Designing a nanobody against a Caulobacter zinc-finger protein

The target is a transcription factor zinc-finger domain-containing protein from Caulobacter, or possibly one domain of it.

Target sequence: MAGVDVGGVELEFPCPHCGGQVRATIDVVRMLPVLDCPDCGGRFGVDLDAFSAQVTQAEAAAKPARRGRR

Starting nanobody, 118 residues: QVQLVETGGGLVQPGGSLKLSCAASGSIYTFDYMGWYRQAPGKQRELVATMSSSGSSYSEDSVKGRFTISRDNAKNTVYLQMNSLKPEDTAVYYCNAFTFGRGEQDYWGQGTQVTVSS

The predicted pose of the binder on its target:
Amino acid sequence: MAGVDVGGVELEFPCPHCGGQVRATIDVVRMLPVLDCPDCGGRFGVDLDAFSAQVTQAEAAAKPARRGRR
Amino acid sequence: QVQLVETGGGLVQPGGSLKLSCAASGSIYTFDYMGWYRQAPGKQRELVATMSSSGSSYSEDSVKGRFTISRDNAKNTVYLQMNSLKPEDTAVYYCNAFTFGRGEQDYWGQGTQVTVSS
């Protein structure tokens, strides 16, 4: 399929322990929705509803505005 | 010792339905995530759907609208209702459970075969 691969898109996730921002690609979160915060060392679970919305948004931003674009 | 046991796989025609179940035995806690992955021959294992203990969920775009994940936390059991099945859904489906507890955190079942073929 030509063109779109959002798995490499980086998202930011707030650490619930310290408020630090943790960056991870969509593919990393898809493998296991658990991240390590580099600021405090804490592990936390990604909010799956928020993640689902962010993935949908990334997919929409990467697609042509109409079918047929190449 | 925690063991995940999948049931509900089998052979079905395109357009058919199956419901997968996975119960965790030996668990002393509610898992933070339970979900389903699948692996077709010659391909990497991919996430199908996962659900947190609070009921939030994520599903891959290819299965949205057709597959529904649900959980019974009291029984440590996760389900996958699979409707409108396609040959492309043919794979071994693996149950996964994760907890932040001390010791082992990530658990996998042995898998159940789903085959969609006329």
């Amino acid at each position: 399929m030509a063109g779109v691969d959002v798995g490499g898109v980086e998202l930011e996730f707030p650490c619930p322990h310290c408020g630090g921002q943790v960056r991870a690609t969509i593919d990393v979160v898809r493998m296991l929705p658990v991240l390590d915060c580099p600021d405090c060392g804490g592990r936390f679970g990604v909010d799956l509803d928020a993640f689902s919305a962010q993935v949908t948004q990334a997919e929409a931003a990467a697609k042509p505005a109409r079918r047929g674009r190449r | 010792q925690v063991q995940l046991v999948e049931t509900g796989g089998g052979l079905v025609q395109p357009g058919g339905s199956l419901k997968l179940s996975c119960a965790a035995s030996g668990s002393i806690y509610t898992f933070d995530y339970m979900g389903w992955y699948r692996q077709a021959p010659g391909k990497q294992r991919e996430l199908v759907a996962t659900m947190s203990s609070s009921g939030s969920s994520y599903s891959e775009d290819s299965v949205k609208g057709r597959f529904t994940i649900s959980r019974d936390n009291a029984k440590n059991t996760v389900y996958l209702q699979m409707n409108s099945l396609k040959p492309e859904d043919t794979a071994v489906y693996y149950c996964n459970a994760f907890t932040f507890g001390r010791g082992e955190q990530d658990y996998w079942g042995q898998g159940t075969q789903v085959t969609v073929s006329s």

Residues are numbered sequentially along each chain, without an antibody numbering scheme. The target site includes Arg30 and Met31 in a helix, Leu32 and Pro33 in a loop, strand residues Val34 and Arg43 to Gly45, loop residue Val46, and a helical face running from Leu48 to Glu59.

All structures here are computed, and every statement about binding rests on prediction rather than measurement. Each design alters the nanobody and is compared with the parent sequence, the best one so far.

1. The first design combines p.Ser56Val in CDR2 with p.Gln105Glu in CDR3. Ser56 grazes target Leu48 and Asp49, while Gln105 hydrogen-bonds to target Arg43. The pair is expected to reduce affinity sharply and is dropped. No reliable binding pose emerges. Glutamate might seem a natural partner for arginine, but its effect cannot be separated from that of the valine.

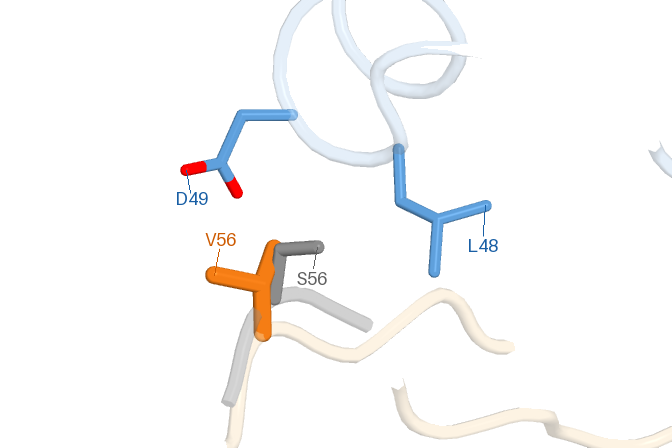
The p.Ser56Val change near target Leu48 and Asp49, with the old side chain gray, the new one orange and target residues blue. Dashes in these pictures mark polar contacts in a single prediction; only those that persist from model to model count as bonds in the text.

2. In CDR1, p.Tyr33Arg replaces a ring that rests on target Pro33, Val34, Gly45 and Leu48 and hydrogen-bonds to the backbone of target Pro33 and Val46. This design ranks far lower, and its placement becomes uncertain. A flexible, charged side chain probably fits this nonpolar patch poorly.

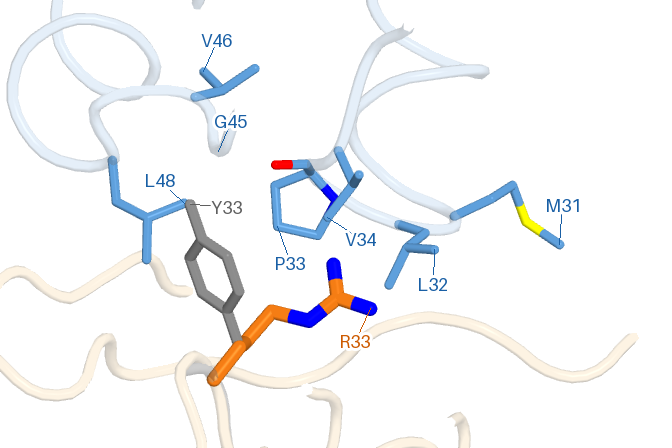
The p.Tyr33Arg variant laid onto the parent's pose, near target Pro33, Val34, Gly45 and Leu48.

3. The CDR2 change p.Tyr58Asn alters a residue that lies along target Leu48, Phe51, Ser52 and Val55 and hydrogen-bonds to target Arg30. The result is expected to be a weaker binder, with no dependable pose. Asparagine can form hydrogen bonds but is likely too short and polar to cover the helix face.

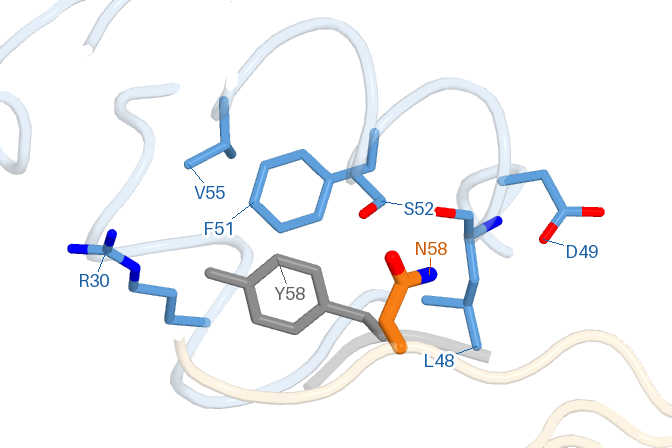
The p.Tyr58Asn variant laid onto the parent's pose, near target Arg30, Leu48, Phe51 and Val55.

4. Phe100 in CDR3 sits against target Val34, Arg43, Phe44 and Gly45, and p.Phe100Glu exchanges it for an acid. The change is predicted to be damaging, and the complex cannot be modelled with confidence. Any attraction to target Arg43 apparently fails to replace a flat ring lying on the strands.

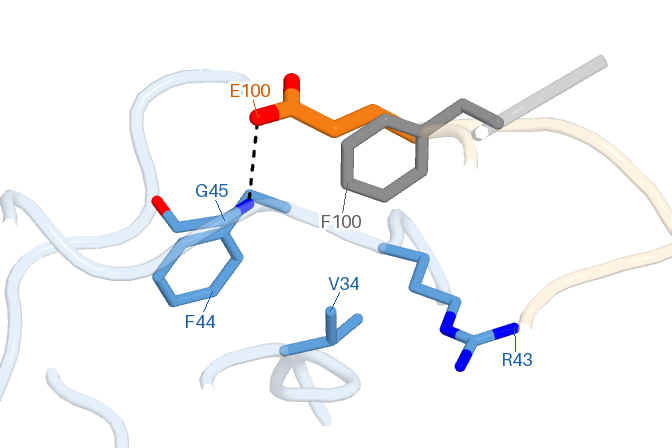
The p.Phe100Glu change beside target Val34, Arg43, Phe44 and Gly45.

5. The change p.Arg102Asp reverses the charge of a CDR3 residue with no consistent target contact. It is expected to enhance affinity, and this design becomes the parent sequence. Asp102 makes no lasting contact either, so the contacts leave the gain unexplained. Longer-range electrostatics or loop shape could be involved.

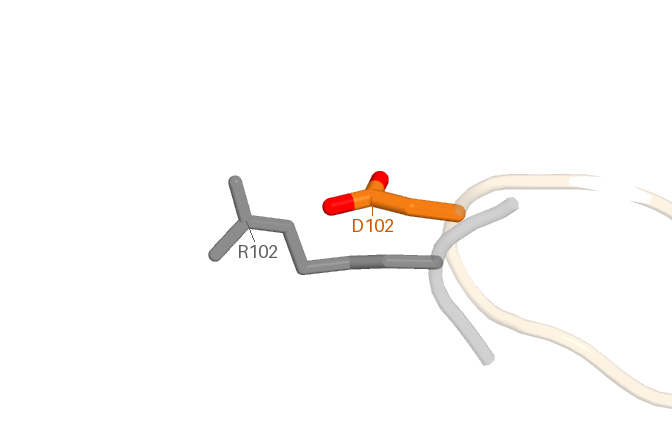
The p.Arg102Asp change, with no target residue close enough to draw.

6. Also in CDR3, p.Phe98Asp replaces a ring nestled against target Leu32 and Val34. The design is predicted to bind much more weakly and has no trustworthy pose. Placing a carboxylate against two aliphatic side chains would cost it water without offering a polar partner.

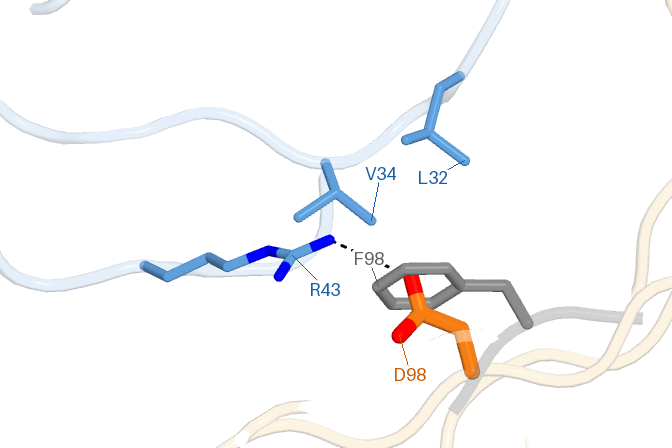
The p.Phe98Asp change near target Leu32, Val34 and Arg43.

7. This design pairs p.Tyr33Phe with p.Ser57Ala, removing a hydroxyl from each residue. Tyr33 has the ring contacts and backbone hydrogen bonds described above, while Ser57 in CDR2 brushes target Leu48, Asp49 and Ser52. The design ranks higher, and both changes enter the parent sequence. Phe33 keeps the packing without the hydrogen bonds, Ala57 still skims target Leu48 and Asp49, and nanobody Ser56 gains a hydrogen bond to target Asp49. This comparison alone cannot divide the credit.

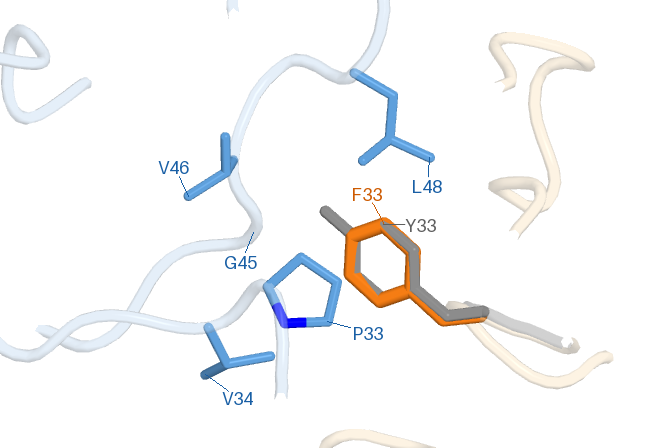
The p.Tyr33Phe change among target Pro33, Val34, Gly45, Val46 and Leu48.

8. With Ala57 retained, p.Phe33Tyr returns the hydroxyl to the ring lying on target Pro33, Val34, Gly45 and Leu48. The reversal is expected to reduce affinity, so Phe33 stays. Tyrosine packs against the same residues and hydrogen-bonds to the backbone of target Val46, a bond that may not repay the cost of taking the hydroxyl out of water. This isolates a preference for phenylalanine, while the contribution of Ala57 remains unknown.

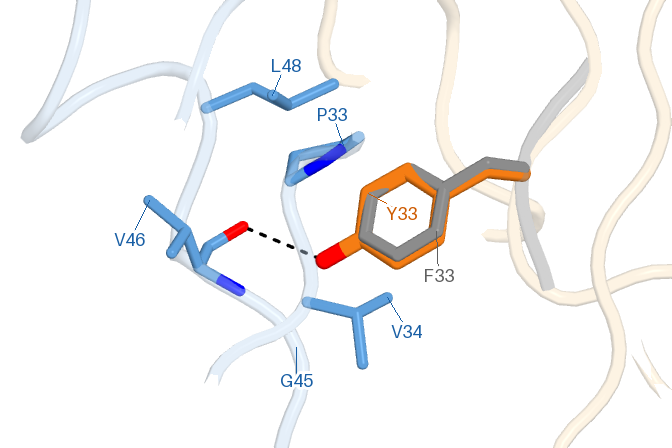
The p.Phe33Tyr change beside target Pro33, Val34, Gly45, Val46 and Leu48.

9. Nanobody Ser52 in CDR2 only just reaches target Leu48, and p.Ser52Asp gives it a negative charge. The change is predicted to be highly damaging, leaving no convincing pose. A charge so near the leucine may be unfavorable, or the loop may need the smaller serine.

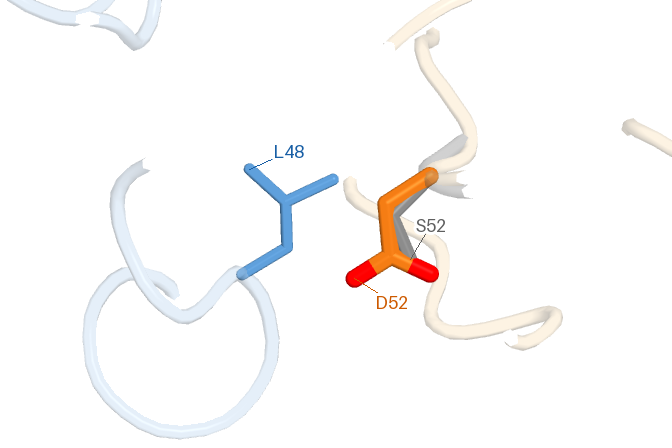
The p.Ser52Asp variant laid onto the parent's pose, near target Leu48.

10. In CDR1, p.Asp32Asn neutralizes a residue that has no sustained contact with the target. A much weaker binder is expected. Asn32 also stays clear of the target, and nanobody Tyr58 regains a hydrogen bond to target Arg30. These contacts do not account for the loss.

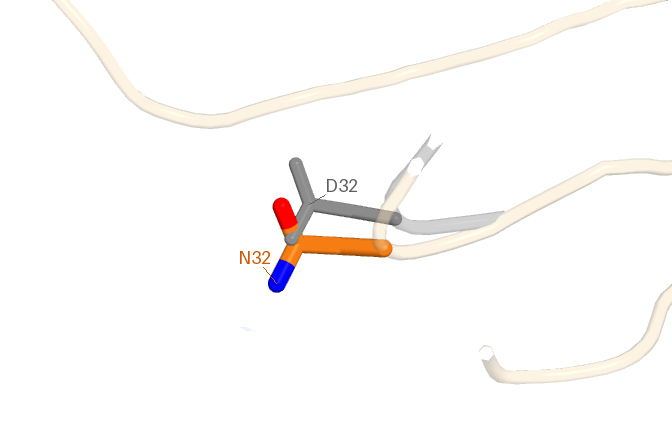
The p.Asp32Asn change, with no target residue within drawing distance.

11. The change p.Phe98Asn puts a neutral amide in place of the ring on target Leu32 and Val34. It ranks far below the parent sequence. Asn98 makes only glancing contact with these residues and target Arg43. Nanobody Asp106 gains a salt bridge to that arginine, but nanobody Tyr37 loses its hydrogen bond to the backbone of target Arg30, Tyr58 loses target Val55, and Phe100 loses target Arg43. Since both aspartate and asparagine fare badly, lost hydrophobic bulk is a likelier cause than charge alone.

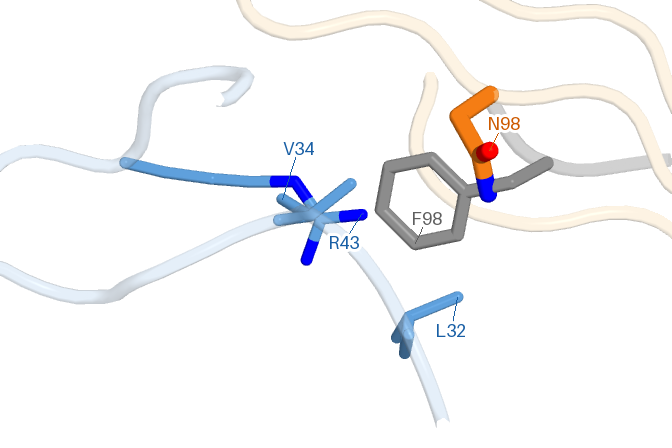
The p.Phe98Asn change near target Leu32, Val34 and Arg43.

12. With p.Tyr58Ser, a small side chain replaces the ring spanning target Leu48, Phe51, Ser52 and Val55. The design is predicted to bind far more weakly, and its pose is unresolved. Serine keeps a hydroxyl but, like asparagine, lacks the broad surface that this helix seems to need.

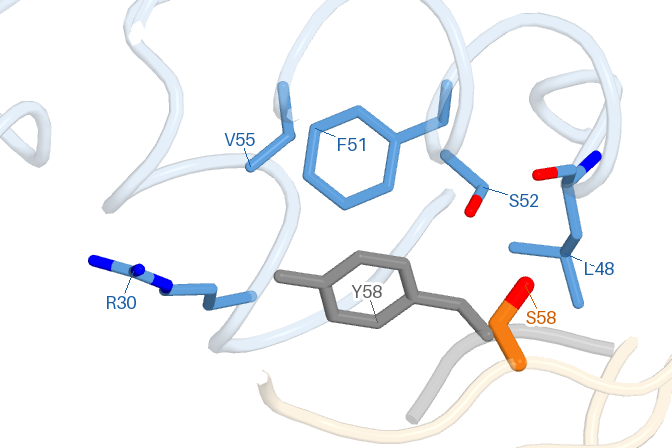
The p.Tyr58Ser variant laid onto the parent's pose, near target Arg30, Leu48, Phe51 and Val55.

13. Met51 in CDR2 has slight contact with target Leu48, and p.Met51Phe makes it aromatic. This design ranks lower. Phe51 of the nanobody hardly touches the leucine either, while nanobody Ser52 now presses on it and Tyr58 loses target Val55. The rigid ring may nudge CDR2 out of position without adding useful contact.

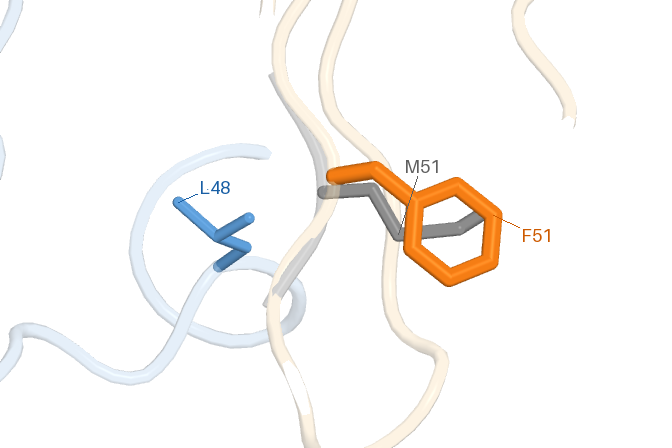
The p.Met51Phe change near target Leu48.

14. The change p.Ser56Tyr enlarges the CDR2 residue that now hydrogen-bonds to target Asp49. It is expected to reduce affinity greatly, and no pose is well supported. Tyrosine probably crowds the start of the helix and holds its hydroxyl too far out to keep the bond. The earlier valine design is consistent with a need for serine, though it carries a second change.

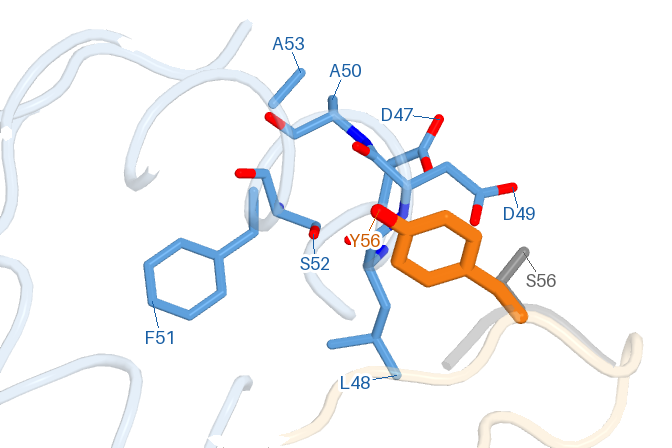
The p.Ser56Tyr variant laid onto the parent's pose, beside target Asp47 to Ala53.

15. In CDR3, p.Asp106Asn removes the charge from a residue with no regular target contact. The design is predicted to bind more tightly and becomes the parent sequence. Asn106 lightly touches target Leu32. A neutral amide may sit more comfortably near that leucine, although so faint a contact is only a tentative explanation.

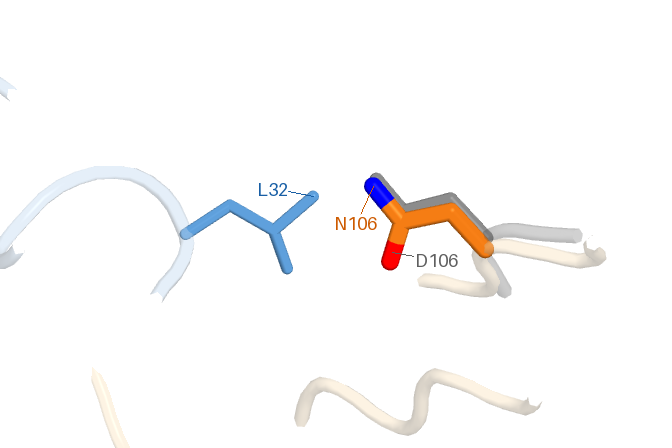
The p.Asp106Asn change near target Leu32.

16. Two CDR2 changes come together, p.Thr50Ile and p.Met51Leu. Thr50 rests against target Leu48, which Met51 just grazes. The pair is predicted to be strongly damaging and is not kept. The nanobody adopts a different pose, with Ile50 on target Pro33 and Leu51 out of steady contact. Altered side-chain shape may disturb the fit around target Leu48, but neither change can be blamed individually.

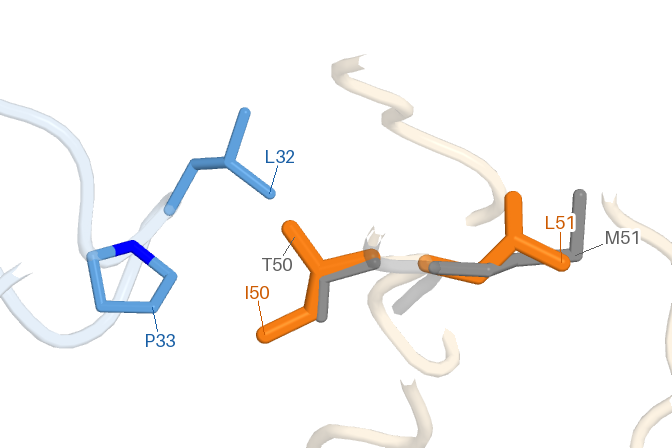
The p.Thr50Ile and p.Met51Leu changes near target Leu32 and Pro33, with the parent nanobody laid onto the new pose.

Design 15 is the best overall, carrying p.Tyr33Phe, p.Ser57Ala, p.Arg102Asp and p.Asp106Asn. It ranks far higher than the starting nanobody, and its interface is predicted with confidence.

Final sequence: QVQLVETGGGLVQPGGSLKLSCAASGSIYTFDFMGWYRQAPGKQRELVATMSSSGSAYSEDSVKGRFTISRDNAKNTVYLQMNSLKPEDTAVYYCNAFTFGDGEQNYWGQGTQVTVSS

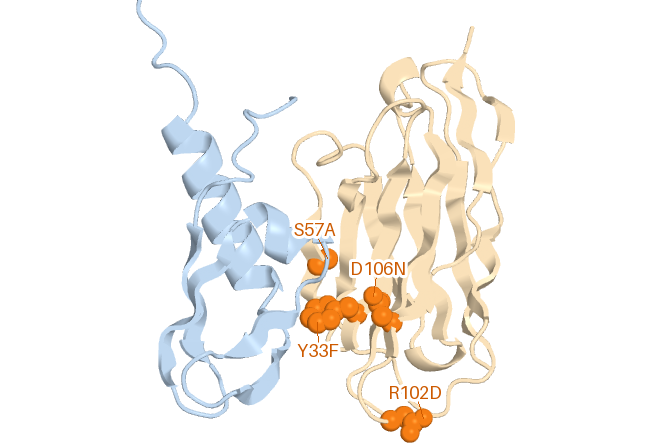
The whole final complex, with the target pale blue, the nanobody pale orange and side chains that differ from the start as orange spheres.

The predictions favor a binder that covers this target's nonpolar surface with aromatic rings. Nanobody Phe33 lies on target Pro33, Val34, Gly45 and Leu48, where it is preferred to tyrosine. Tyr58 covers the target helix, Phe98 meets target Leu32 and Val34, and Phe100 lies across the target strands. In CDR2, the predictions favor keeping small Ser52, Ser56 for its hydrogen bond to target Asp49, and the Thr50 and Met51 pair near target Leu48.

Polar contacts complete the modelled interface, though these are not tested directly. Nanobody Tyr37 hydrogen-bonds to the backbone of target Arg30 and Met31, while Glu60 and Glu104 form salt bridges with target Arg30 and Arg43, respectively. Away from the main contacts, the predictions favor aspartate at nanobody positions 32 and 102 and asparagine at 106. They disfavor charged or small polar replacements for the four rings, an acid at 52, and bulky rings at 51 or 56.